Supplementary Note: Sequential variants of a nanobody (VHH) against a bacterial ester cyclase

The target is an ester cyclase from Bacteria, and the chain shown may be one domain of it.
Target sequence: MPEANEIVMRRFVEEVINEGHYSALPDLVHPNYVYRSPDQELRGADALKDLFTAYRAGLPDLKTSIDDLVVSGDKVVISITLTGTHEGDLMGIPATGKKLKIHGMVLSRFEEGKIIEEWEILDMLSMFQQLGVVSLPS
Starting nanobody sequence: QVQLVESGGGLVQAGGSLRLSCAASGFTVRDAHSYWYRQAPGKEREWVAAIAANSDDTEYADSVKGRFTISRDNAKNTVYLQMNSLKPEDTAVYYCYVDPKDTYWGQGTQVTVSA

A model of the two together, with the target as the first chain:
């Protein structure tokens, strides 16, 4: 049911992303789960756990808010705002102490009430500008 | 100004029942997904039950299926968790959580189940 998929999507954001409760992953994602972004593809819940563990190491106070959510058939799309303070190594960048606020979009496809694949785009350019490692003409 | 106030916790013997209430203000509970979570001492907070916005669709953690029932009373703007056949393993602080636009948590209500 579309409402059940929305419940699972919001549980995933709160339990896994915001609280780091990776023990919830078998209940929320399909065994054949695939995560995609423009520069990587990860397969299975263990790879996803490693990704978020790495992000949380760089951003210990990582928080993702759902700004809007659209359900259509077996898909859920969320518009998100990710915040955190750069207190550890993040993508090879030593801690800067700067606060980050990054917008992103995630398309999640569901199978049998579990997330089976996701496409994520984060505003990485804005992130690098906020960290002071990229400058662009206005 | 979203506020959530949980109540109905207490001490109960194994096999007993309790009904928890989550009284909401600042939004209409019909319009948001509502969830119960619980946290036992020394453990991670875990999801227990959910009821969908604008429908009667419910979901439960495997550990409580058949024993717990989540419901909503729109006239009282309140979400309930009916807990039957309680076990010592159900001992925890129970939290109401809603997601109308931002995440809101209640302050929790203690449930203690004695052998």
């Amino acid at each position: 049911m579309p409402e059940a998929n929305e419940i699972v999507m919001r549980r995933f954001v709160e339990e896994v992303i915001n609280e780091g409760h990776y023990s919830a992953l078998p209940d929320l994602v399909h065994p054949n789960y695939v995560y995609r972004s423009p520069d990587q593809e990860l397969r299975g819940a263990d790879a996803l756990k490693d990704l978020f563990t790495a992000y949380r190491a760089g951003l210990p106070d990582l928080k993702t808010s759902i700004d809007d959510l659209v359900v259509s058939g077996d898909k859920v799309v969320i518009s998100i705002t990710l915040t955190g303070t750069h207190e550890g190594d993040l993508m090879g960048i030593p801690a800067t102490g700067k606060k980050l606020k990054i917008h992103g979009m995630v398309l999640s496809r569901f199978e049998e009430g579990k997330i089976i694949e996701e496409w994520e785009i984060l505003d990485m350019l804005s992130m690098f500008q906020q960290l002071g490692v990229v400058s662009l003409p206005s | 100004q979203v506020q959530l106030v949980e109540s109905g916790g207490g001490l109960v013997q194994a096999g007993g029942s309790l009904r928890l209430s989550c009284a909401a203000s600042g939004f209409t509970v019909r319009d948001a997904h509502s969830y119960w979570y619980r946290q036992a001492p020394g453990k991670e907070r875990e999801w227990v039950a959910a009821i969908a916005a604008n429908s009667d669709d419910t979901e439960y953690a495997d550990s409580v299926k058949g024993r717990f029932t989540i419901s909503r009373d729109n006239a009282k703007n309140t979400v309930y968790l009916q807990m039957n056949s309680l076990k010592p393993e159900d001992t925890a602080v129970y939290y109401c959580y809603v997601d109308p636009k931002d995440t809101y948590w209640g302050q929790g209500t203690q449930v203690t189940v004695s052998a």
Every structure and every binding outcome below is computed from a modelled interface; none is measured.

1. The first variant, E59P + Y97L, changes two loops of the starting nanobody. Glu59, in CDR2, makes only slight contact with the target's Ala4, while Tyr97, in CDR3, rests against the target's Glu14. The binder with E59P + Y97L is predicted to bind the target about as avidly as the running best, so neither change is carried forward. Pro59 now reaches the target's Ile7, and Leu97 keeps the contact with Glu14. Elsewhere, the binder's His33 gains contact with Arg10 and its Trp105 a hydrogen bond to Glu14, while its Tyr35 loses Ile7. These gains and losses may roughly cancel, but the pair cannot be separated.

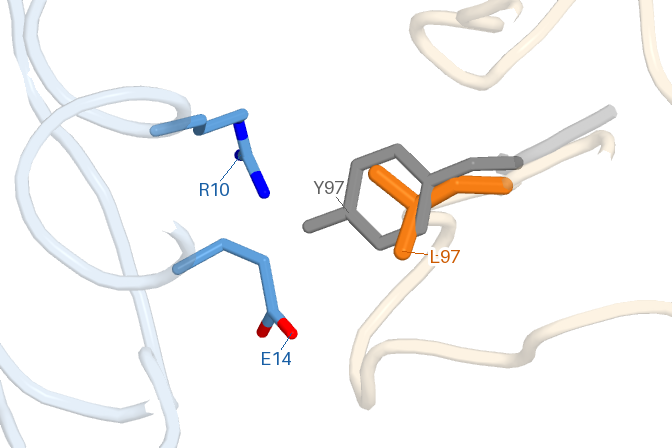
Close-up of Y97L, with the old side chain in gray, the new one in orange, and the target's Arg10 and Glu14 in blue. Each close-up shows one of several predicted models, with close polar atoms joined by dashes; the text counts only contacts that most of the models share.

2. The next variant, P100T, alters CDR3. Pro100 has no lasting contact with the target in the running best. Variant P100T behaves, by prediction, as an improved binder, and the change is carried forward. The backbone of Thr100 now hydrogen bonds to the target's Arg10, and the neighboring Tyr97 of the binder extends its contact to the same arginine. A plausible reason is that proline's ring restricts the backbone, so that threonine leaves the loop freer to settle against the target.

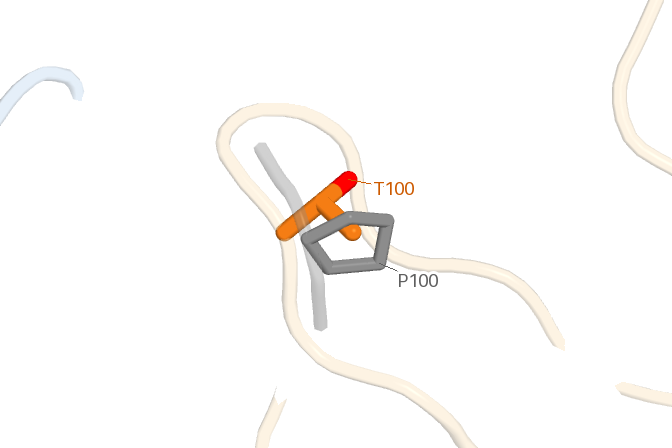
Close-up of P100T, with no target residue close enough to be drawn.

3. Variant H33Y + D99I pairs a CDR1 change with a CDR3 change. His33 hydrogen bonds to the target's Glu6 and lies against Glu6 and Ile7. Asp99 forms a salt bridge with the target's Arg10. What the H33Y + D99I variant does to predicted binding, relative to the running best, is reduce it drastically, and both changes are dropped. The model no longer places the binder reliably, so there are no new contacts to interpret. Isoleucine has no charge with which to replace the salt bridge, a likely contributor, but this variant alone does not show which change does the harm.

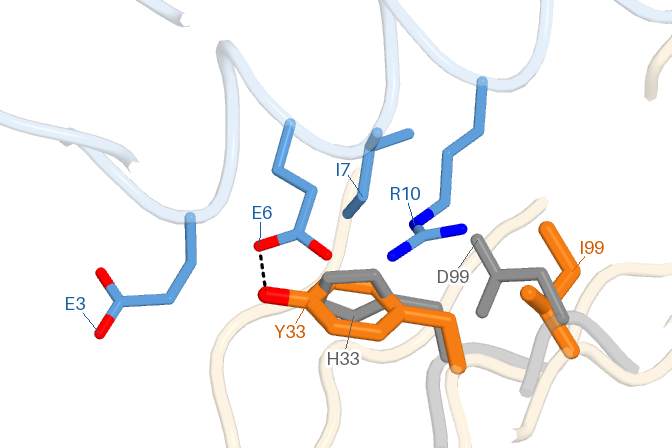
Close-up of H33Y + D99I, with the target's Glu3, Glu6, Ile7 and Arg10.

4. Variant D99I makes the CDR3 change by itself, with His33 retained. As before, Asp99 is the residue that pairs its negative charge with the target's Arg10. D99I within the binding region of the binder is predicted to disfavor binding strongly, and the running best stands. Again no dependable pose emerges. The loss of the charge pair with Arg10 is the probable cause. Since D99I is this damaging alone, it can account for the previous result, and the effect of H33Y remains unknown.

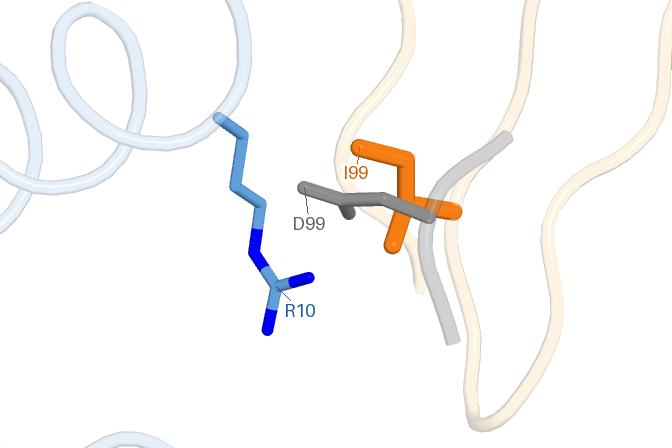
Close-up of D99I, with the target's Arg10.

5. Variant D57H turns to CDR2, where Asp57 sits near the target's Glu3, two negative charges close together. For D57H, the model expects binding to rise, and His57 joins the running best. The new side chain lies against the target's Met1, Glu3 and Ala4. This comes at a price: the binder's His33 and Tyr35 both lose contact with Ile7, and the backbone hydrogen bond from Thr100 to Arg10 disappears. Relief of the repulsion with Glu3, together with the new contacts, probably outweighs those losses.

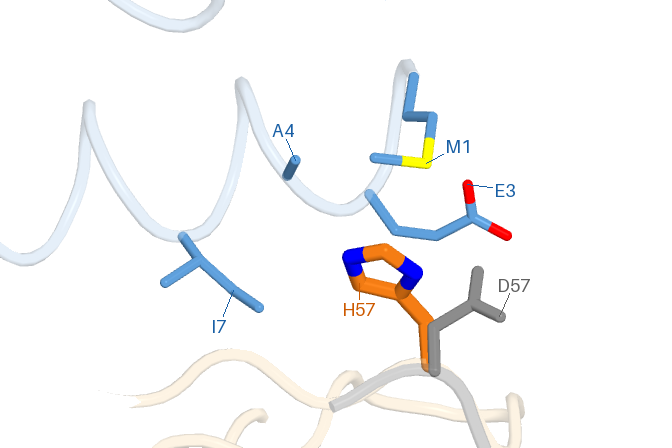
Close-up of D57H, with the target's Met1, Glu3, Ala4 and Ile7.

6. Variant Y35I replaces a CDR1 aromatic residue. Tyr35 lies against the target's Arg11. The binder with Y35I is predicted to bind the target less avidly than the running best, so tyrosine stays. Ile35 makes only a marginal contact with Arg11, and the backbone hydrogen bond from the binder's Arg45 to the target's His21 is lost. A purely greasy side chain is probably a poor partner for a charged arginine, though the change at Arg45 may matter too.

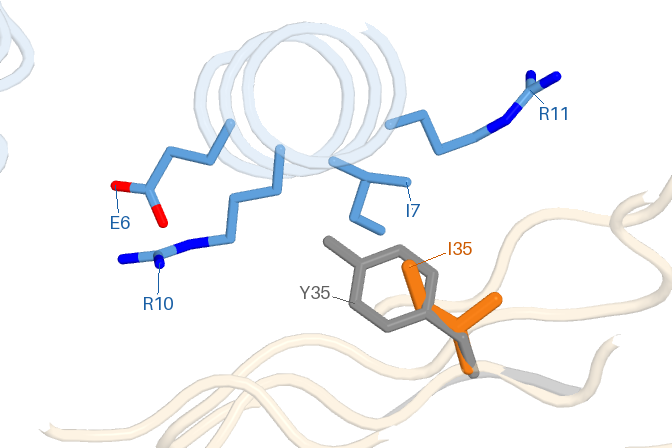
Close-up of Y35I, with the target's Glu6, Ile7, Arg10 and Arg11.

7. Variant H33Q tests another CDR1 position. His33 hydrogen bonds to the target's Glu6 and also touches Arg10. Variant H33Q behaves, by prediction, as a binder equivalent to the running best, and histidine is kept. Gln33 preserves the hydrogen bond to Glu6 and the contacts with both Glu6 and Arg10, while the side chain of the binder's Tyr35 gains a hydrogen bond to the backbone of Ile7. Glutamine is polar, as histidine is, which likely explains why one can stand in for the other.

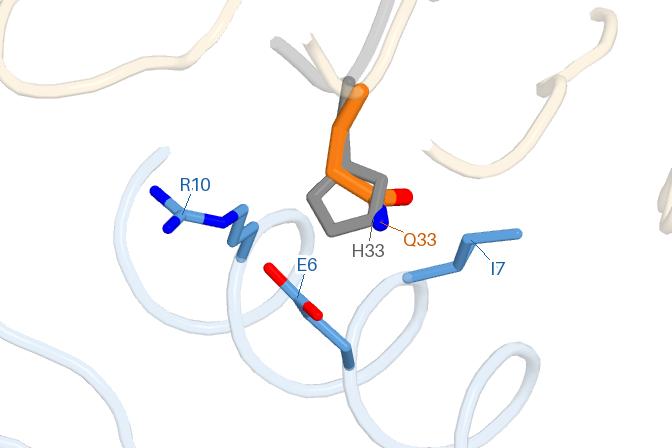
Close-up of H33Q, with the target's Glu6, Ile7 and Arg10.

8. Variant A50W places a large aromatic side chain in CDR2, where the small Ala50 rests on the target's Ile7. What the A50W variant does to predicted binding, relative to the running best, is reduce it severely, and alanine is retained. Trp50 does touch Ile7 and Glu6, and the binder's His33, Tyr35 and Trp47 gain contacts of their own. Against this, His33 gives up Glu6, Tyr35 gives up Arg11, and Arg45 loses its backbone hydrogen bond to His21. The contact changes alone do not explain so large a drop; tryptophan's bulk may disturb the surrounding fit.

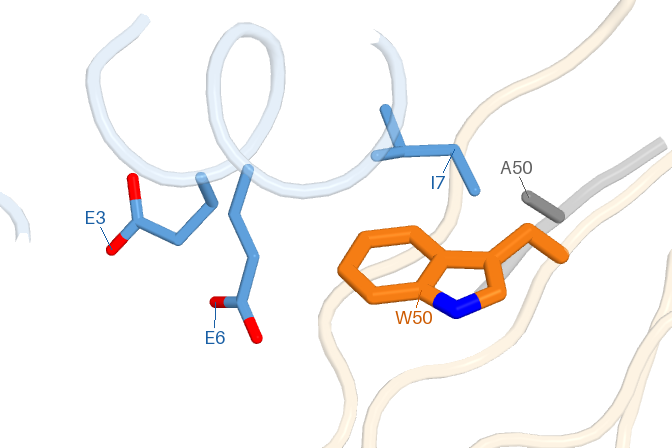
Close-up of A50W, with the target's Glu3, Glu6 and Ile7.

9. Variant E59F returns to CDR2, where Glu59 only grazes the target's Ala4 and Ile7. E59F within the binding region of the binder is predicted to disfavor binding strongly, and the glutamate remains. The model finds no trustworthy arrangement of this variant on the target. Such slight original contacts do not account for the size of the loss. One possibility is that a bulky aromatic ring is poorly accommodated here.

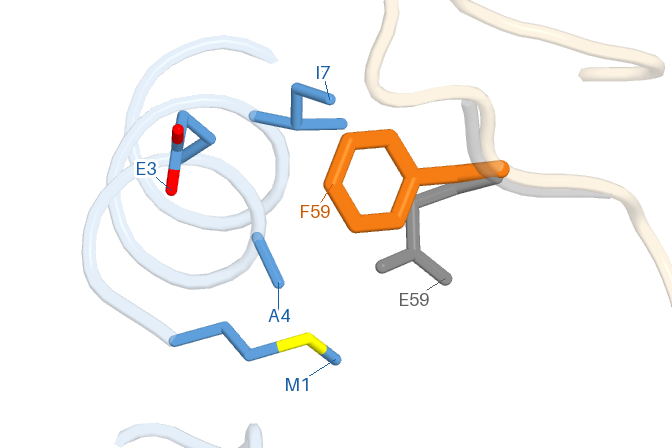
Close-up of E59F, laid onto the earlier design's pose, with the target's Met1, Glu3, Ala4 and Ile7.

10. Variant T103L changes the end of CDR3, where Thr103 hydrogen bonds to the target's Lys63. For T103L, the model expects binding to fall, and threonine is kept. Leu103 has only a faint contact with the target's Glu14 in place of the hydrogen bond. The likely reason is simple: leucine's side chain cannot form hydrogen bonds, so it has no way to replace the lost link to the lysine.

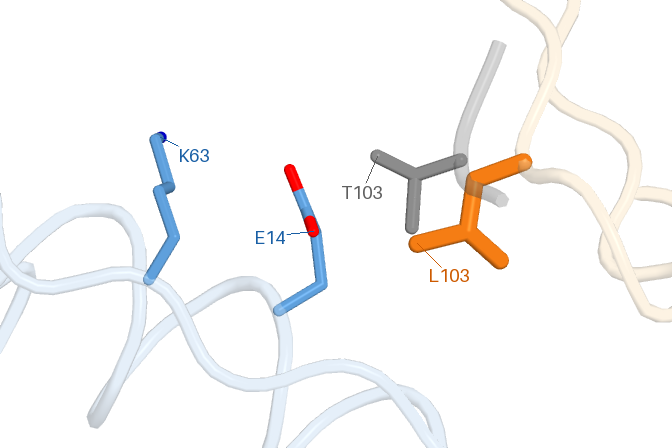
Close-up of T103L, with the target's Glu14 and Lys63.

11. Variant R30S concerns a CDR1 residue, Arg30, that has no steady contact with the target. The binder with R30S is predicted to bind the target more avidly than the running best, and Ser30 is carried forward. The serine does not contact the target either, and no other contact is seen to change. The interface therefore offers no explanation for this gain.

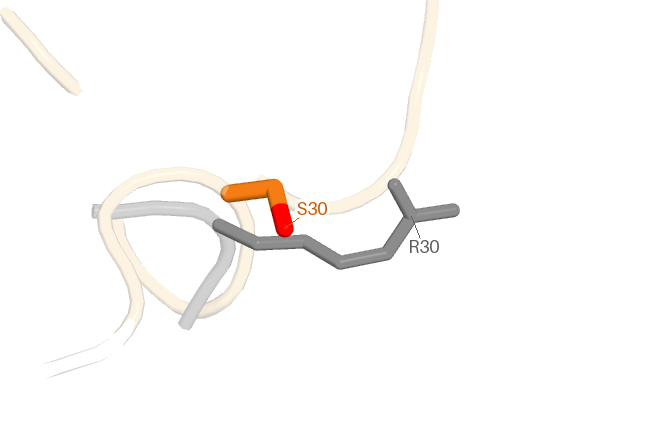
Close-up of R30S, with no target residue close enough to be drawn.

12. Variant Y35D + Y97V removes two aromatic residues at once. Tyr35, in CDR1, lies against the target's Ile7, Arg10 and Arg11; Tyr97, in CDR3, lies against Arg10 and Glu14. Variant Y35D + Y97V behaves, by prediction, as a badly compromised binder, and both tyrosines stay. No credible pose is obtained. Losing both aromatic surfaces together may leave too little contact in this region, but the two changes are not separated, so neither can be blamed by itself.

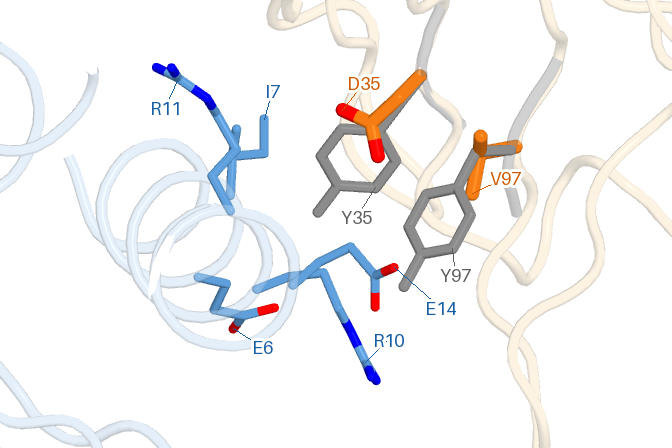
Close-up of Y35D + Y97V, laid onto the earlier design's pose, with the target's Glu6, Ile7, Arg10, Arg11 and Glu14.

13. Variant Y35S + T103S puts serine at two positions. Tyr35 again covers the target's Ile7, Arg10 and Arg11, while Thr103 now only brushes Arg10. What the Y35S + T103S variant does to predicted binding, relative to the running best, is improve it, and both changes are carried forward. Ser35 has no steady contact, but Ser103 hydrogen bonds to Lys63. The binder's His33 trades its contacts with Glu6 for one with Arg10, Glu59 reaches Ile7, and Trp105 hydrogen bonds to Glu14. The new polar contacts may repay the loss of the tyrosine, though the contribution of each serine is unresolved.

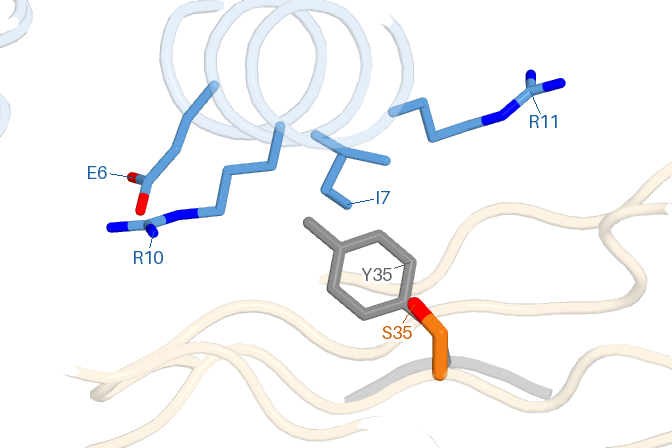
Close-up of Y35S, with the target's Glu6, Ile7, Arg10 and Arg11.

14. Variant H57K + D99H alters CDR2 and CDR3 together. His57 touches the target's Met1, Glu3 and Ala4, and Asp99 holds its salt bridge with Arg10. H57K + D99H within the binding region of the binder is predicted to disfavor binding, and neither change is kept. Lys57 retains only Glu3. His99 hydrogen bonds to Arg10 and touches Ile66, but the binder's Ala52 loses Glu3 and its Ser103 loses Lys63. Histidine lacks aspartate's negative charge, so the missing salt bridge is a likely factor; the share due to Lys57 is unknown.

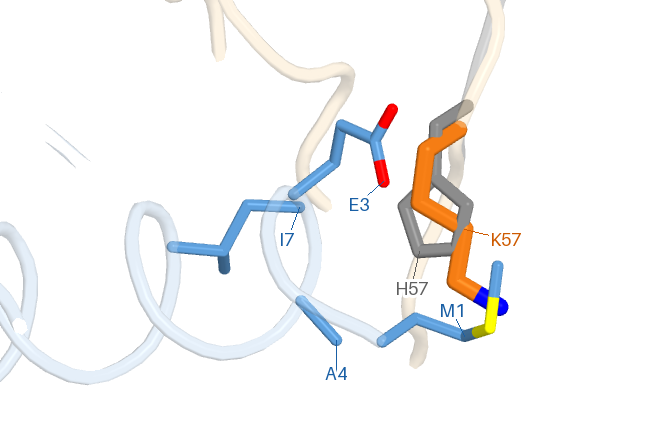
Close-up of H57K, with the target's Met1, Glu3, Ala4 and Ile7.

15. Variant H57Y swaps one CDR2 aromatic residue for another, starting from His57 and its contacts with the target's Met1, Glu3 and Ala4. For H57Y, the model expects binding to hold at about the same level, and histidine remains. Tyr57 keeps all three contacts and adds Ile7. Both side chains carry an aromatic ring and neither is acidic, which probably makes them interchangeable here.

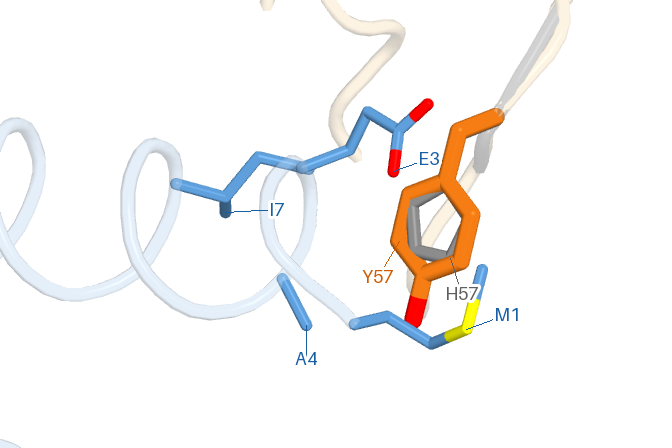
Close-up of H57Y, with the target's Met1, Glu3, Ala4 and Ile7.

The overall best is the variant from paragraph 13, which carries R30S + Y35S + D57H + P100T + T103S and is predicted to bind far better than the starting nanobody.
Final nanobody sequence: QVQLVESGGGLVQAGGSLRLSCAASGFTVSDAHSSWYRQAPGKEREWVAAIAANSDHTEYADSVKGRFTISRDNAKNTVYLQMNSLKPEDTAVYYCYVDTKDSYWGQGTQVTVSA

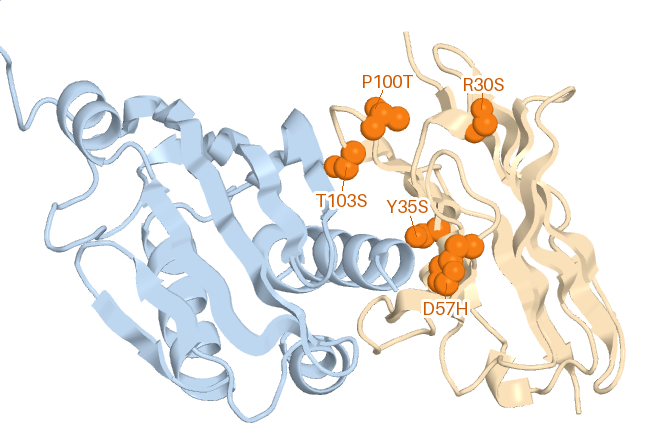
The whole final complex, with the target in pale blue, the binder in pale orange, and the side chains that differ from the start as orange spheres.

For this target, the predictions favor a binder that answers the target's charges and keeps its CDR2 compact. The clearest requirement is an acidic residue at position 99 to pair with the target's Arg10: isoleucine alone is ruinous there, and histidine appears only in a weaker double variant. Position 57, near Glu3, favors an aromatic side chain, histidine or tyrosine, over aspartate; lysine is not tested alone. Position 103 favors a small hydroxyl residue able to reach Lys63, and leucine is to be avoided.

Size matters at positions 50 and 59. Alanine suits the first, glutamate serves at the second, and a large aromatic residue is predicted to be very harmful at either; proline at 59 is tolerated alongside Y97L. Position 33 accepts histidine or glutamine. Threonine is preferred to proline at 100, and serine to arginine at 30, the latter without a visible cause.

Two positions call for caution. At 35, isoleucine is unfavorable, while serine succeeds only in company with T103S. At 97, tyrosine contacts Glu14 and leucine seems tolerated, but valine is tested only beside Y35D. The framework residues Tyr37, Glu44, Arg45, Trp47 and Trp105 also contact the target in the final model; none is varied here, so keeping them is the cautious choice.